Target, an invasion associated locus B family protein from Alphaproteobacteria: MFKRRLALALLLTAHAPDVSTAQSGQQLLGTFSDWSAYAANSASGKVCFAISQPKTRAPEGLNRDPAYFFVSHRPGEGVRNEVSVQTGFPLRPGSTVDIDIKGAPFSLVTQDQRGWSNGQDDSRIVDTMRAAGEMTVKSTSGRGNVTTDTYSLRGVSAALDAAANACP

Starting binder, a 67-residue minibinder: MKKKFKPKNKKEILEIFFEYGLMVEYHKMFKKKLKETGLSPEEVQKELKKEFKELKKEFKKELKKLQ

The predicted pose of the binder on its target:
């Protein structure tokens, strides 16, 4: 379907344009200990996010793609503080991706390899992250393996500030 | 001025935006399909899996050209 190719072209144009001009829209805003913030332009306006990867992944020795935790702003789409997680492996359909921050639990809806907030908890998750030193993300694979990714939250407030300031 | 994990090379930056963009695109496709069809989340995930695998494959091909 040419829709899929159009979407790929838009992603490449918005995020990774050709070698001569694309870098004007793409920006590392800063790296703040274990978190970084980025901004870019897309077809629907500016995109900004704070991002990190887990410090530890349990159990060890599983063959998994990299994981990422994002907090994103896309003001041209009306999106602020959108929490999402790429786990790096297929998740059991119907399971949740469970975040724990200092004993405060949050659940994300699963989509293939990803967890997404249902839109009700985003601000609470972000506020809780700013007040903590680490968080765990627990997932269930399609085969039933339970995994735990531990993220440092060192630098998260600065990365969140940088992303929010770049996308007012 | 120095950034954490040393200056990002072009490949690393492209990969970060690829991952984010694919996540966003998949999420939008998923929400749209779920709303339009009334299928269960599991059925929508199945339907989109092949399309997204093809999209990711095409992006890797294009990314290789840029490097």

The site is mostly a face of target strands, with aromatics (Tyr38, Phe49, Tyr68, Phe70, Trp116) and nearby charges (Asp65, Arg74, Glu82, Asp112, Arg114). The binder lays its first helix across it, while the second reaches the edge. All structures and outcomes here are computed predictions, untested by experiment.

Trial 1 changes binder histidine 27 to tyrosine and glutamine 45 to lysine, and predicted association is disfavored relative to the start. Both residues lose hydrogen bonds, to target Gln111 and the Asp112 backbone respectively, which may explain the cost. The start remains the working design.

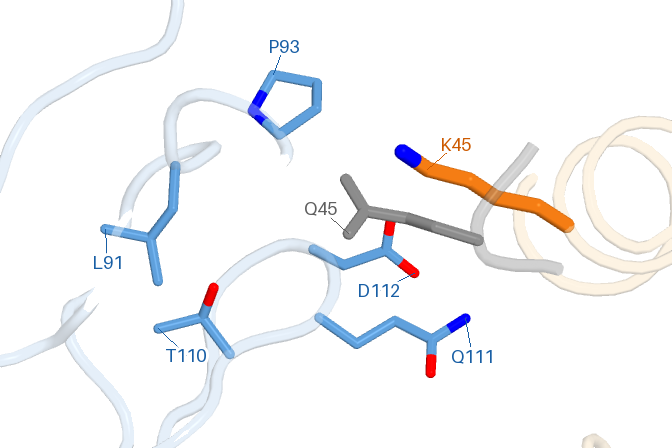
Glutamine 45 to lysine (old side chain gray, new orange), with target Pro93, Gln111 and Asp112 in blue. Here and below, any dashes link polar atoms that lie close in one sampled model; some don't hold up in repeat predictions, and the text doesn't count them.

In trial 2, lysine 10 to alanine, glutamate 19 to aspartate and glutamate 25 to glutamine are expected to leave binding about as is. Positions 10 and 25 have no steady contacts. The shorter Asp19 lets go of target Tyr68 and Gln86, suggesting Glu19 contributes little. None is kept.

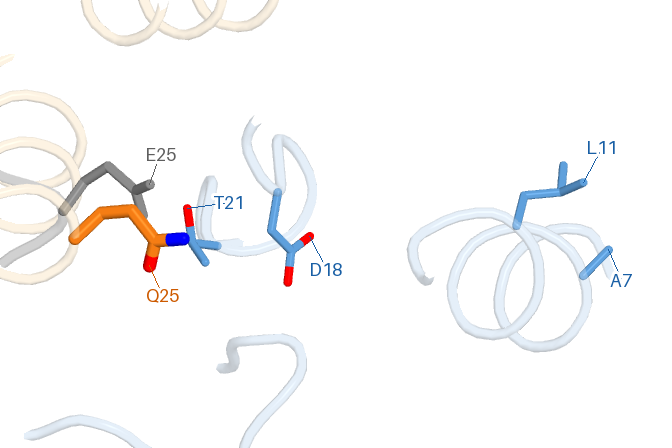
Glutamate 25 to glutamine, with target Leu11, Asp18 and Thr21.

Trial 3 evaluates glutamate 19 to tyrosine, tyrosine 26 to phenylalanine and histidine 27 to arginine, which greatly help predicted binding. Tyr19 still touches target Tyr68 and Gln86, adds packing against Asp65 and Pro66, and hydrogen-bonds to Asp65 instead of Gln86. Phe26 gains contact with target Arg114. The long, positive Arg27 leaves target Gln111 but stays on Trp116, forming a salt bridge with Glu82 and a hydrogen bond to the Ser117 backbone. The credit cannot be divided, and all three enter the working design.

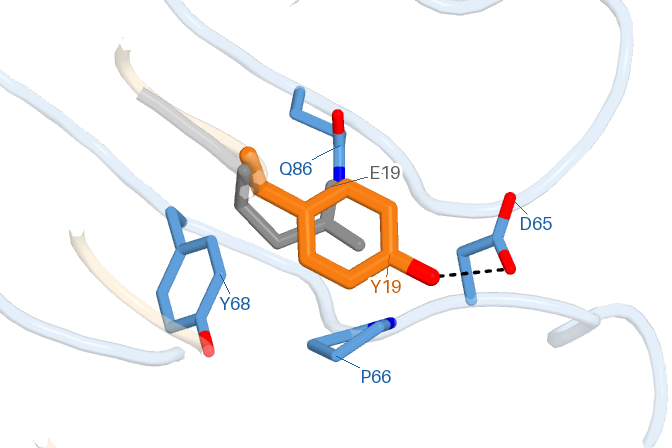
Glutamate 19 to tyrosine, with target Asp65, Pro66, Tyr68 and Gln86.

With trial 4's phenylalanine 17 to valine, leucine 22 to serine and phenylalanine 30 to tyrosine, modelled binding goes down. The small Val17 loses target Gln23, Tyr38, Ala39 and Phe49, and binder Tyr19 slips off target Asp65 and Pro66. Contacts at 22 and 30 change little, so the missing ring is the likeliest cause.

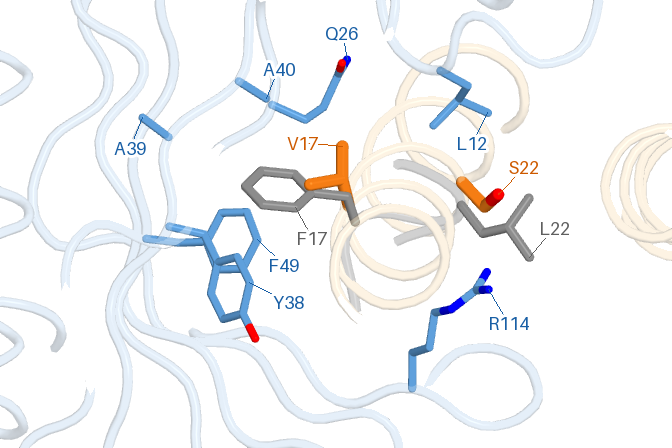
Phenylalanine 17 to valine and leucine 22 to serine, with target Tyr38, Phe49 and Arg114.

For trial 5, carrying phenylalanine 5 to glutamine, tyrosine 19 to asparagine and phenylalanine 26 to lysine, predicted association is strongly disfavored. Position 5 is off the interface, but Asn19 retains only target Gln86. Lys26 trades ring packing for a salt bridge with target Asp112, perhaps offset by repulsion from neighboring Arg114.

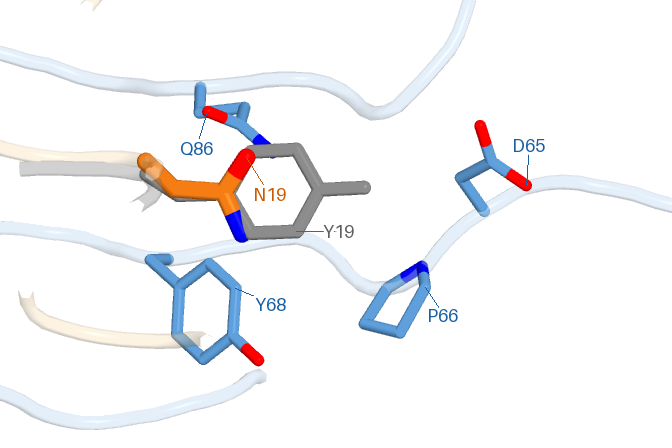
Tyrosine 19 to asparagine, with target Asp65, Pro66, Tyr68 and Gln86.

In trial 6, lysine 2 to asparagine, phenylalanine 5 to methionine and methionine 29 to glutamate are expected to make little difference. The loop positions 2 and 5 make no lasting contact, and Met29's lost packing on target His15 looks dispensable. The working design stands.

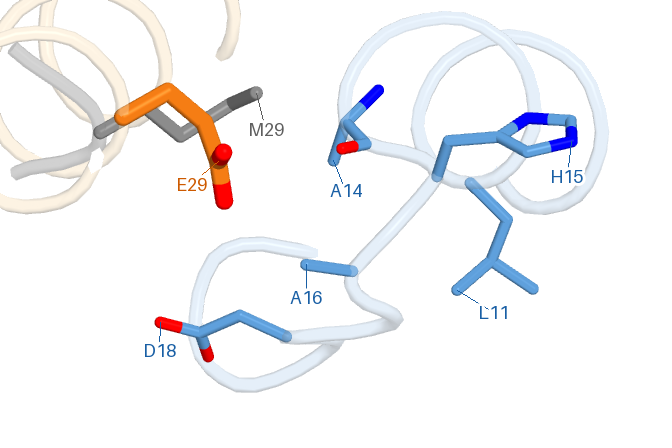
Methionine 29 to glutamate, with target His15, Ala16 and Asp18.

Trial 7 tests isoleucine 13 to valine and leucine 55 to isoleucine, which hurt computed binding. Val13 still touches target Tyr38, and position 55 stays off the interface. The binder shifts, drawing Met23 away from target Val85 and Gln86, but the mutated residues' own contacts do not explain the result.

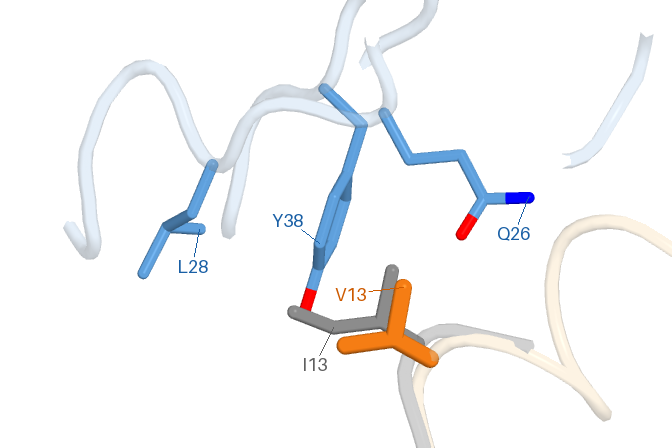
Isoleucine 13 to valine, with target Gln26, Leu28 and Tyr38.

With methionine 23 to tryptophan, lysine 28 to histidine and glutamate 58 to glutamine in trial 8, predicted binding drops sharply. Though larger, Trp23 loses target Phe70, Val85 and Gln86, so a rigid ring may fit less well than a flexible chain. His28 gives up the salt bridge to target Glu77, while position 58 has no steady partner.

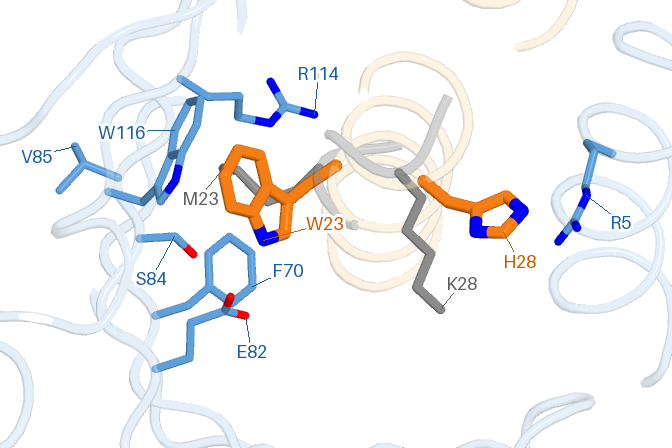
Methionine 23 to tryptophan and lysine 28 to histidine, with target Phe70, Ser84 and Trp116.

For trial 9's phenylalanine 5 to leucine, tyrosine 20 to asparagine and arginine 27 to tyrosine, modelled association is heavily disfavored. The binder cannot be placed reliably, so its new contacts are unknown. Plausibly it misses both Arg27's salt bridge and Tyr20, which rests on target Val47, Phe49 and Phe70 and hydrogen-bonds to Ser72 and Arg74.

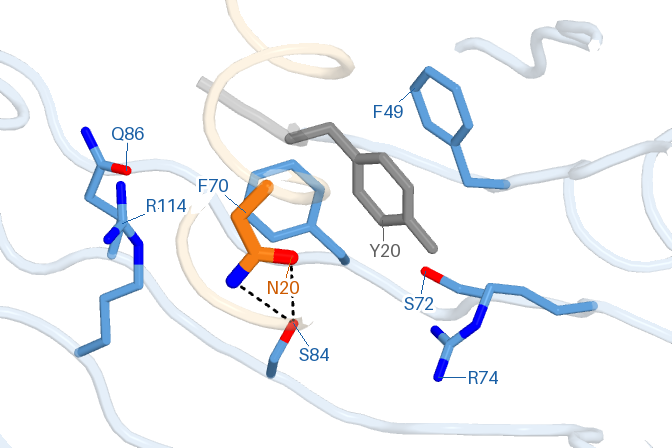
Tyrosine 20 to asparagine, with target Phe49, Phe70, Ser72 and Arg74.

In trial 10, lysine 2 to asparagine and leucine 66 to valine are expected to leave binding roughly unchanged. Both sit in the binder's terminal loops, without stable contacts in this comparison, and neither is kept.

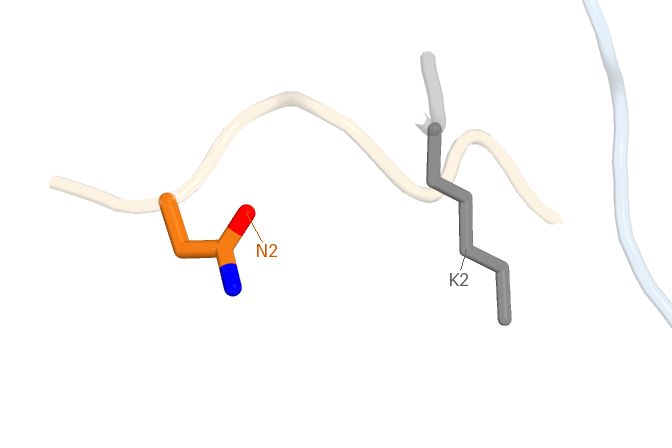
Lysine 2 to asparagine, with the old binder overlaid on the new pose and no target residue close enough to draw.

Trial 11 evaluates phenylalanine 17 to histidine, glutamate 25 to serine and phenylalanine 26 to tyrosine, which hurt predicted binding. His17 hydrogen-bonds to the target's Ala39 backbone but loses Gln23 and Ala40. Tyr26 loses target Asp112 and Arg114, and position 25 remains marginal. The more polar rings apparently do not repay the lost packing.

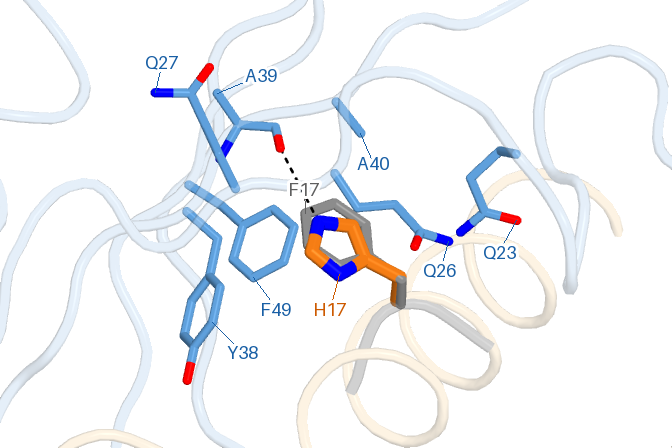
Phenylalanine 17 to histidine, with target Gln26, Tyr38, Ala39 and Phe49.

With trial 12's phenylalanine 26 to tyrosine, arginine 27 to histidine and lysine 56 to arginine, computed binding falls steeply. Tyr26 loses target Arg114, and His27 returns to target Gln111, giving up Glu82 and Ser117. Arg56 pairs with target Asp112 instead of Asp65. Binder Tyr19 also loses its hydrogen bond, and seemingly cannot sustain the earlier gain in this setting.

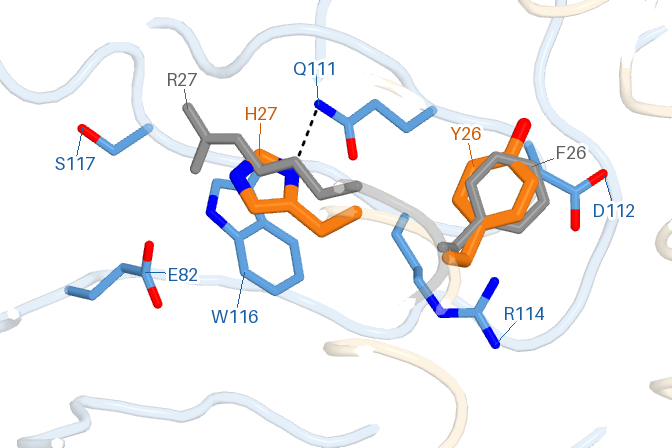
Arginine 27 to histidine and phenylalanine 26 to tyrosine, with target Glu82, Gln111 and Trp116.

For trial 13, carrying lysine 6 to glutamine, isoleucine 16 to tyrosine and arginine 27 to phenylalanine, predicted association is much less favorable. Position 6 is off the interface, and the bulkier Tyr16 loses target Phe49. Phe27 keeps target Trp116 but cannot bond to Glu82 or Ser117, suggesting that packing alone is insufficient there.

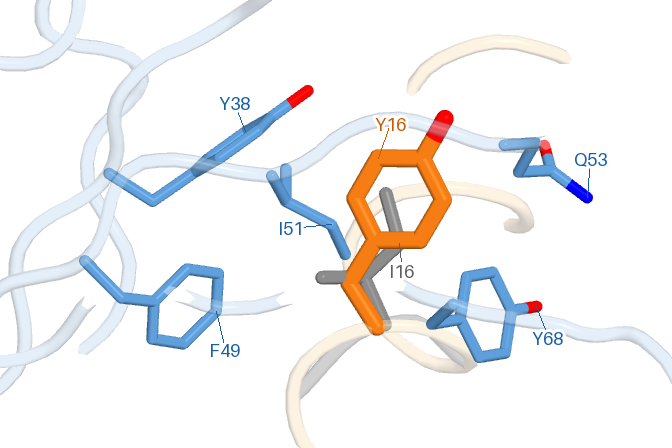
Isoleucine 16 to tyrosine, with target Tyr38, Phe49, Ile51 and Tyr68.

In trial 14, leucine 14 to asparagine and lysine 56 to histidine are expected to weaken binding. Position 14 only grazes target Gln26 either way. The shorter, mostly neutral His56 loses the salt bridge to target Asp65, and binder Tyr19 loses its hydrogen bond there, possibly loosening that edge of the site.

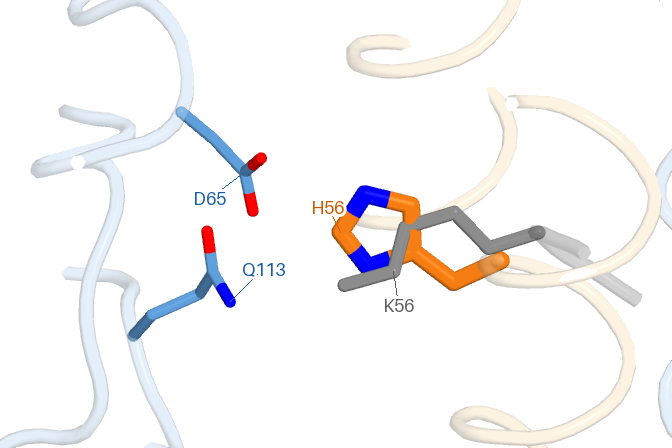
Lysine 56 to histidine, with target Asp65 and Gln113.

Trial 15 tests phenylalanine 5 to methionine and asparagine 9 to glutamate, which help modelled binding. Neither position steadily touches the target, so direct contacts offer no explanation, although the pose shifts and binder Ile13 picks up target Gln26. Met5 also appears in the neutral trial 6, but neither mutation is tested alone. Both join the working design.

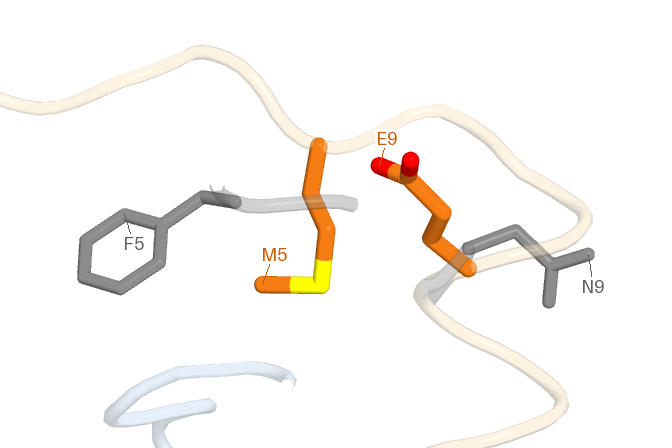
Phenylalanine 5 to methionine and asparagine 9 to glutamate, with the old binder overlaid on the new pose and no target residue in drawing range.

With lysine 2 to asparagine and glutamate 15 to lysine in trial 16, predicted binding stays about level. Position 2 remains free. Glu15 only brushes target Pro66 and Tyr68, and Lys15 settles against that proline without evident benefit. Neither mutation is kept.

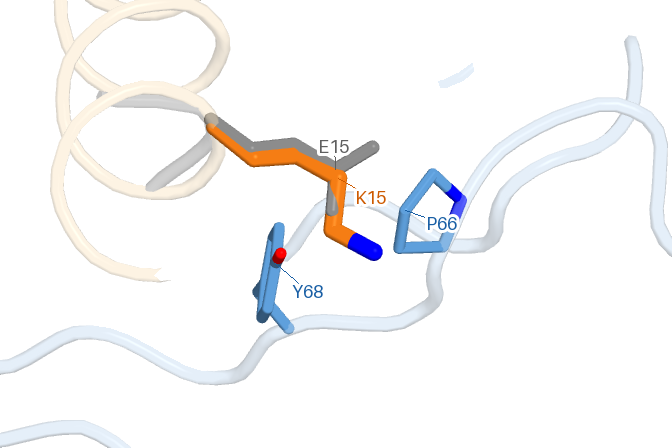
Glutamate 15 to lysine, with target Pro66 and Tyr68.

For trial 17's methionine 23 to valine, glutamine 45 to lysine and lysine 49 to threonine, computed association is disfavored. The short Val23 reaches only target Arg114, while the second-helix mutations remove the hydrogen bond and salt bridge to target Asp112. Any of these losses could matter.

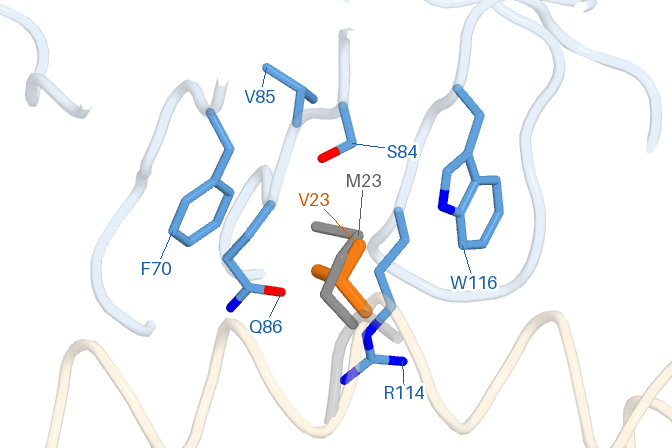
Methionine 23 to valine, with target Phe70, Ser84, Arg114 and Trp116.

In trial 18, tyrosine 20 to phenylalanine, arginine 27 to threonine and lysine 32 to glycine are expected to weaken binding greatly. Phe20 keeps its packing but lacks the hydroxyl for target Ser72 and Arg74. Thr27 hydrogen-bonds to target Trp116 yet loses Glu82 and Ser117, and a new salt bridge from binder Lys31 to target Glu82 apparently cannot compensate. Gly32, off the interface, may destabilize the helix.

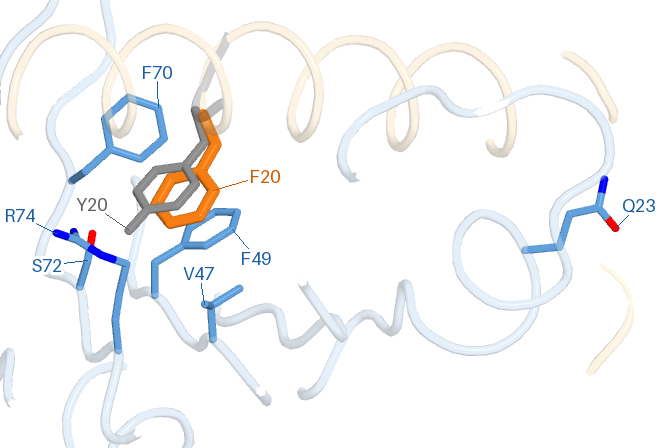
Tyrosine 20 to phenylalanine, with target Phe49, Phe70, Ser72 and Arg74.

With trial 19's lysine 32 to arginine, lysine 56 to tyrosine and glutamate 58 to valine, predicted binding goes far down. Positions 32 and 58 have no steady partners. Tyr56 replaces the salt bridge to target Asp65 with a hydrogen bond, and binder Tyr19 loses hold of that aspartate, suggesting that lysine supports this arrangement.

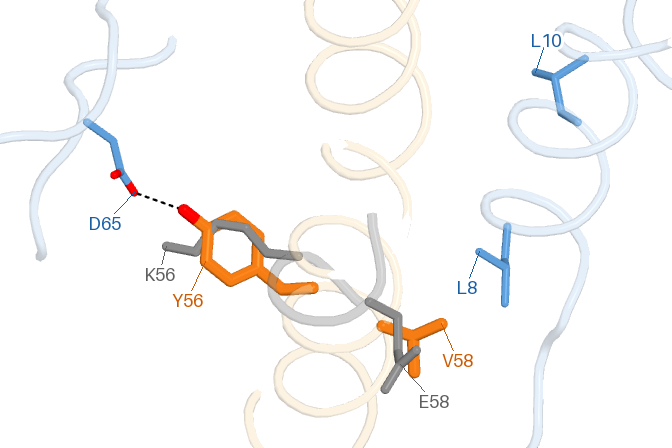
Lysine 56 to tyrosine and glutamate 58 to valine, with target Leu8, Leu10 and Asp65.

The best design combines the mutations of trials 3 and 15 and is predicted to bind far better than the start: MKKKMKPKEKKEILEIFFYYGLMVEFRKMFKKKLKETGLSPEEVQKELKKEFKELKKEFKKELKKLQ

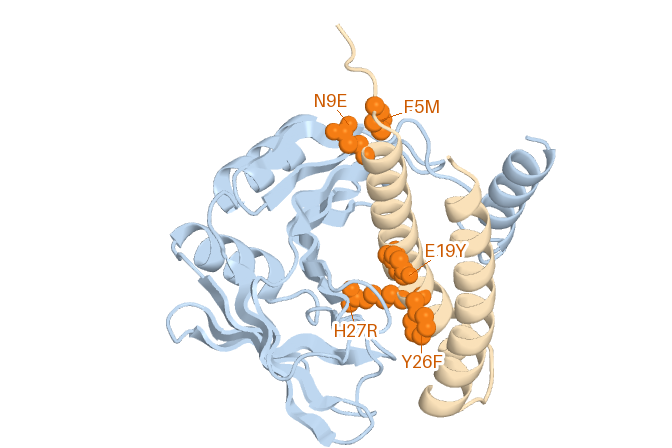
The final complex, with the target pale blue, the binder pale orange and side chains changed from the start as orange spheres.

The predictions favor an interface carried by the binder's first helix, though grouped mutations make each preference an inference. Keep the aliphatic Ile13 and Ile16 and the nonpolar ring of Phe17 around target Tyr38 and Phe49. Use tyrosines at 19 and 20, which combine packing with hydrogen bonds to target Asp65 and to Ser72 and Arg74, respectively. Position 23 suits a flexible methionine against target Phe70 and Trp116, position 26 a phenylalanine beside target Arg114, and position 27 an arginine reaching target Glu82. On the second helix, keep Lys56 for target Asp65, and probably Gln45 and Lys49 for target Asp112.

The predictions disfavor smaller side chains at binder positions 17, 19 and 20, a bulky ring at 16 or 23, a short branch at 23, removing Tyr20's hydroxyl, and replacing Arg27 or Lys56, even when the substitute finds a new polar contact.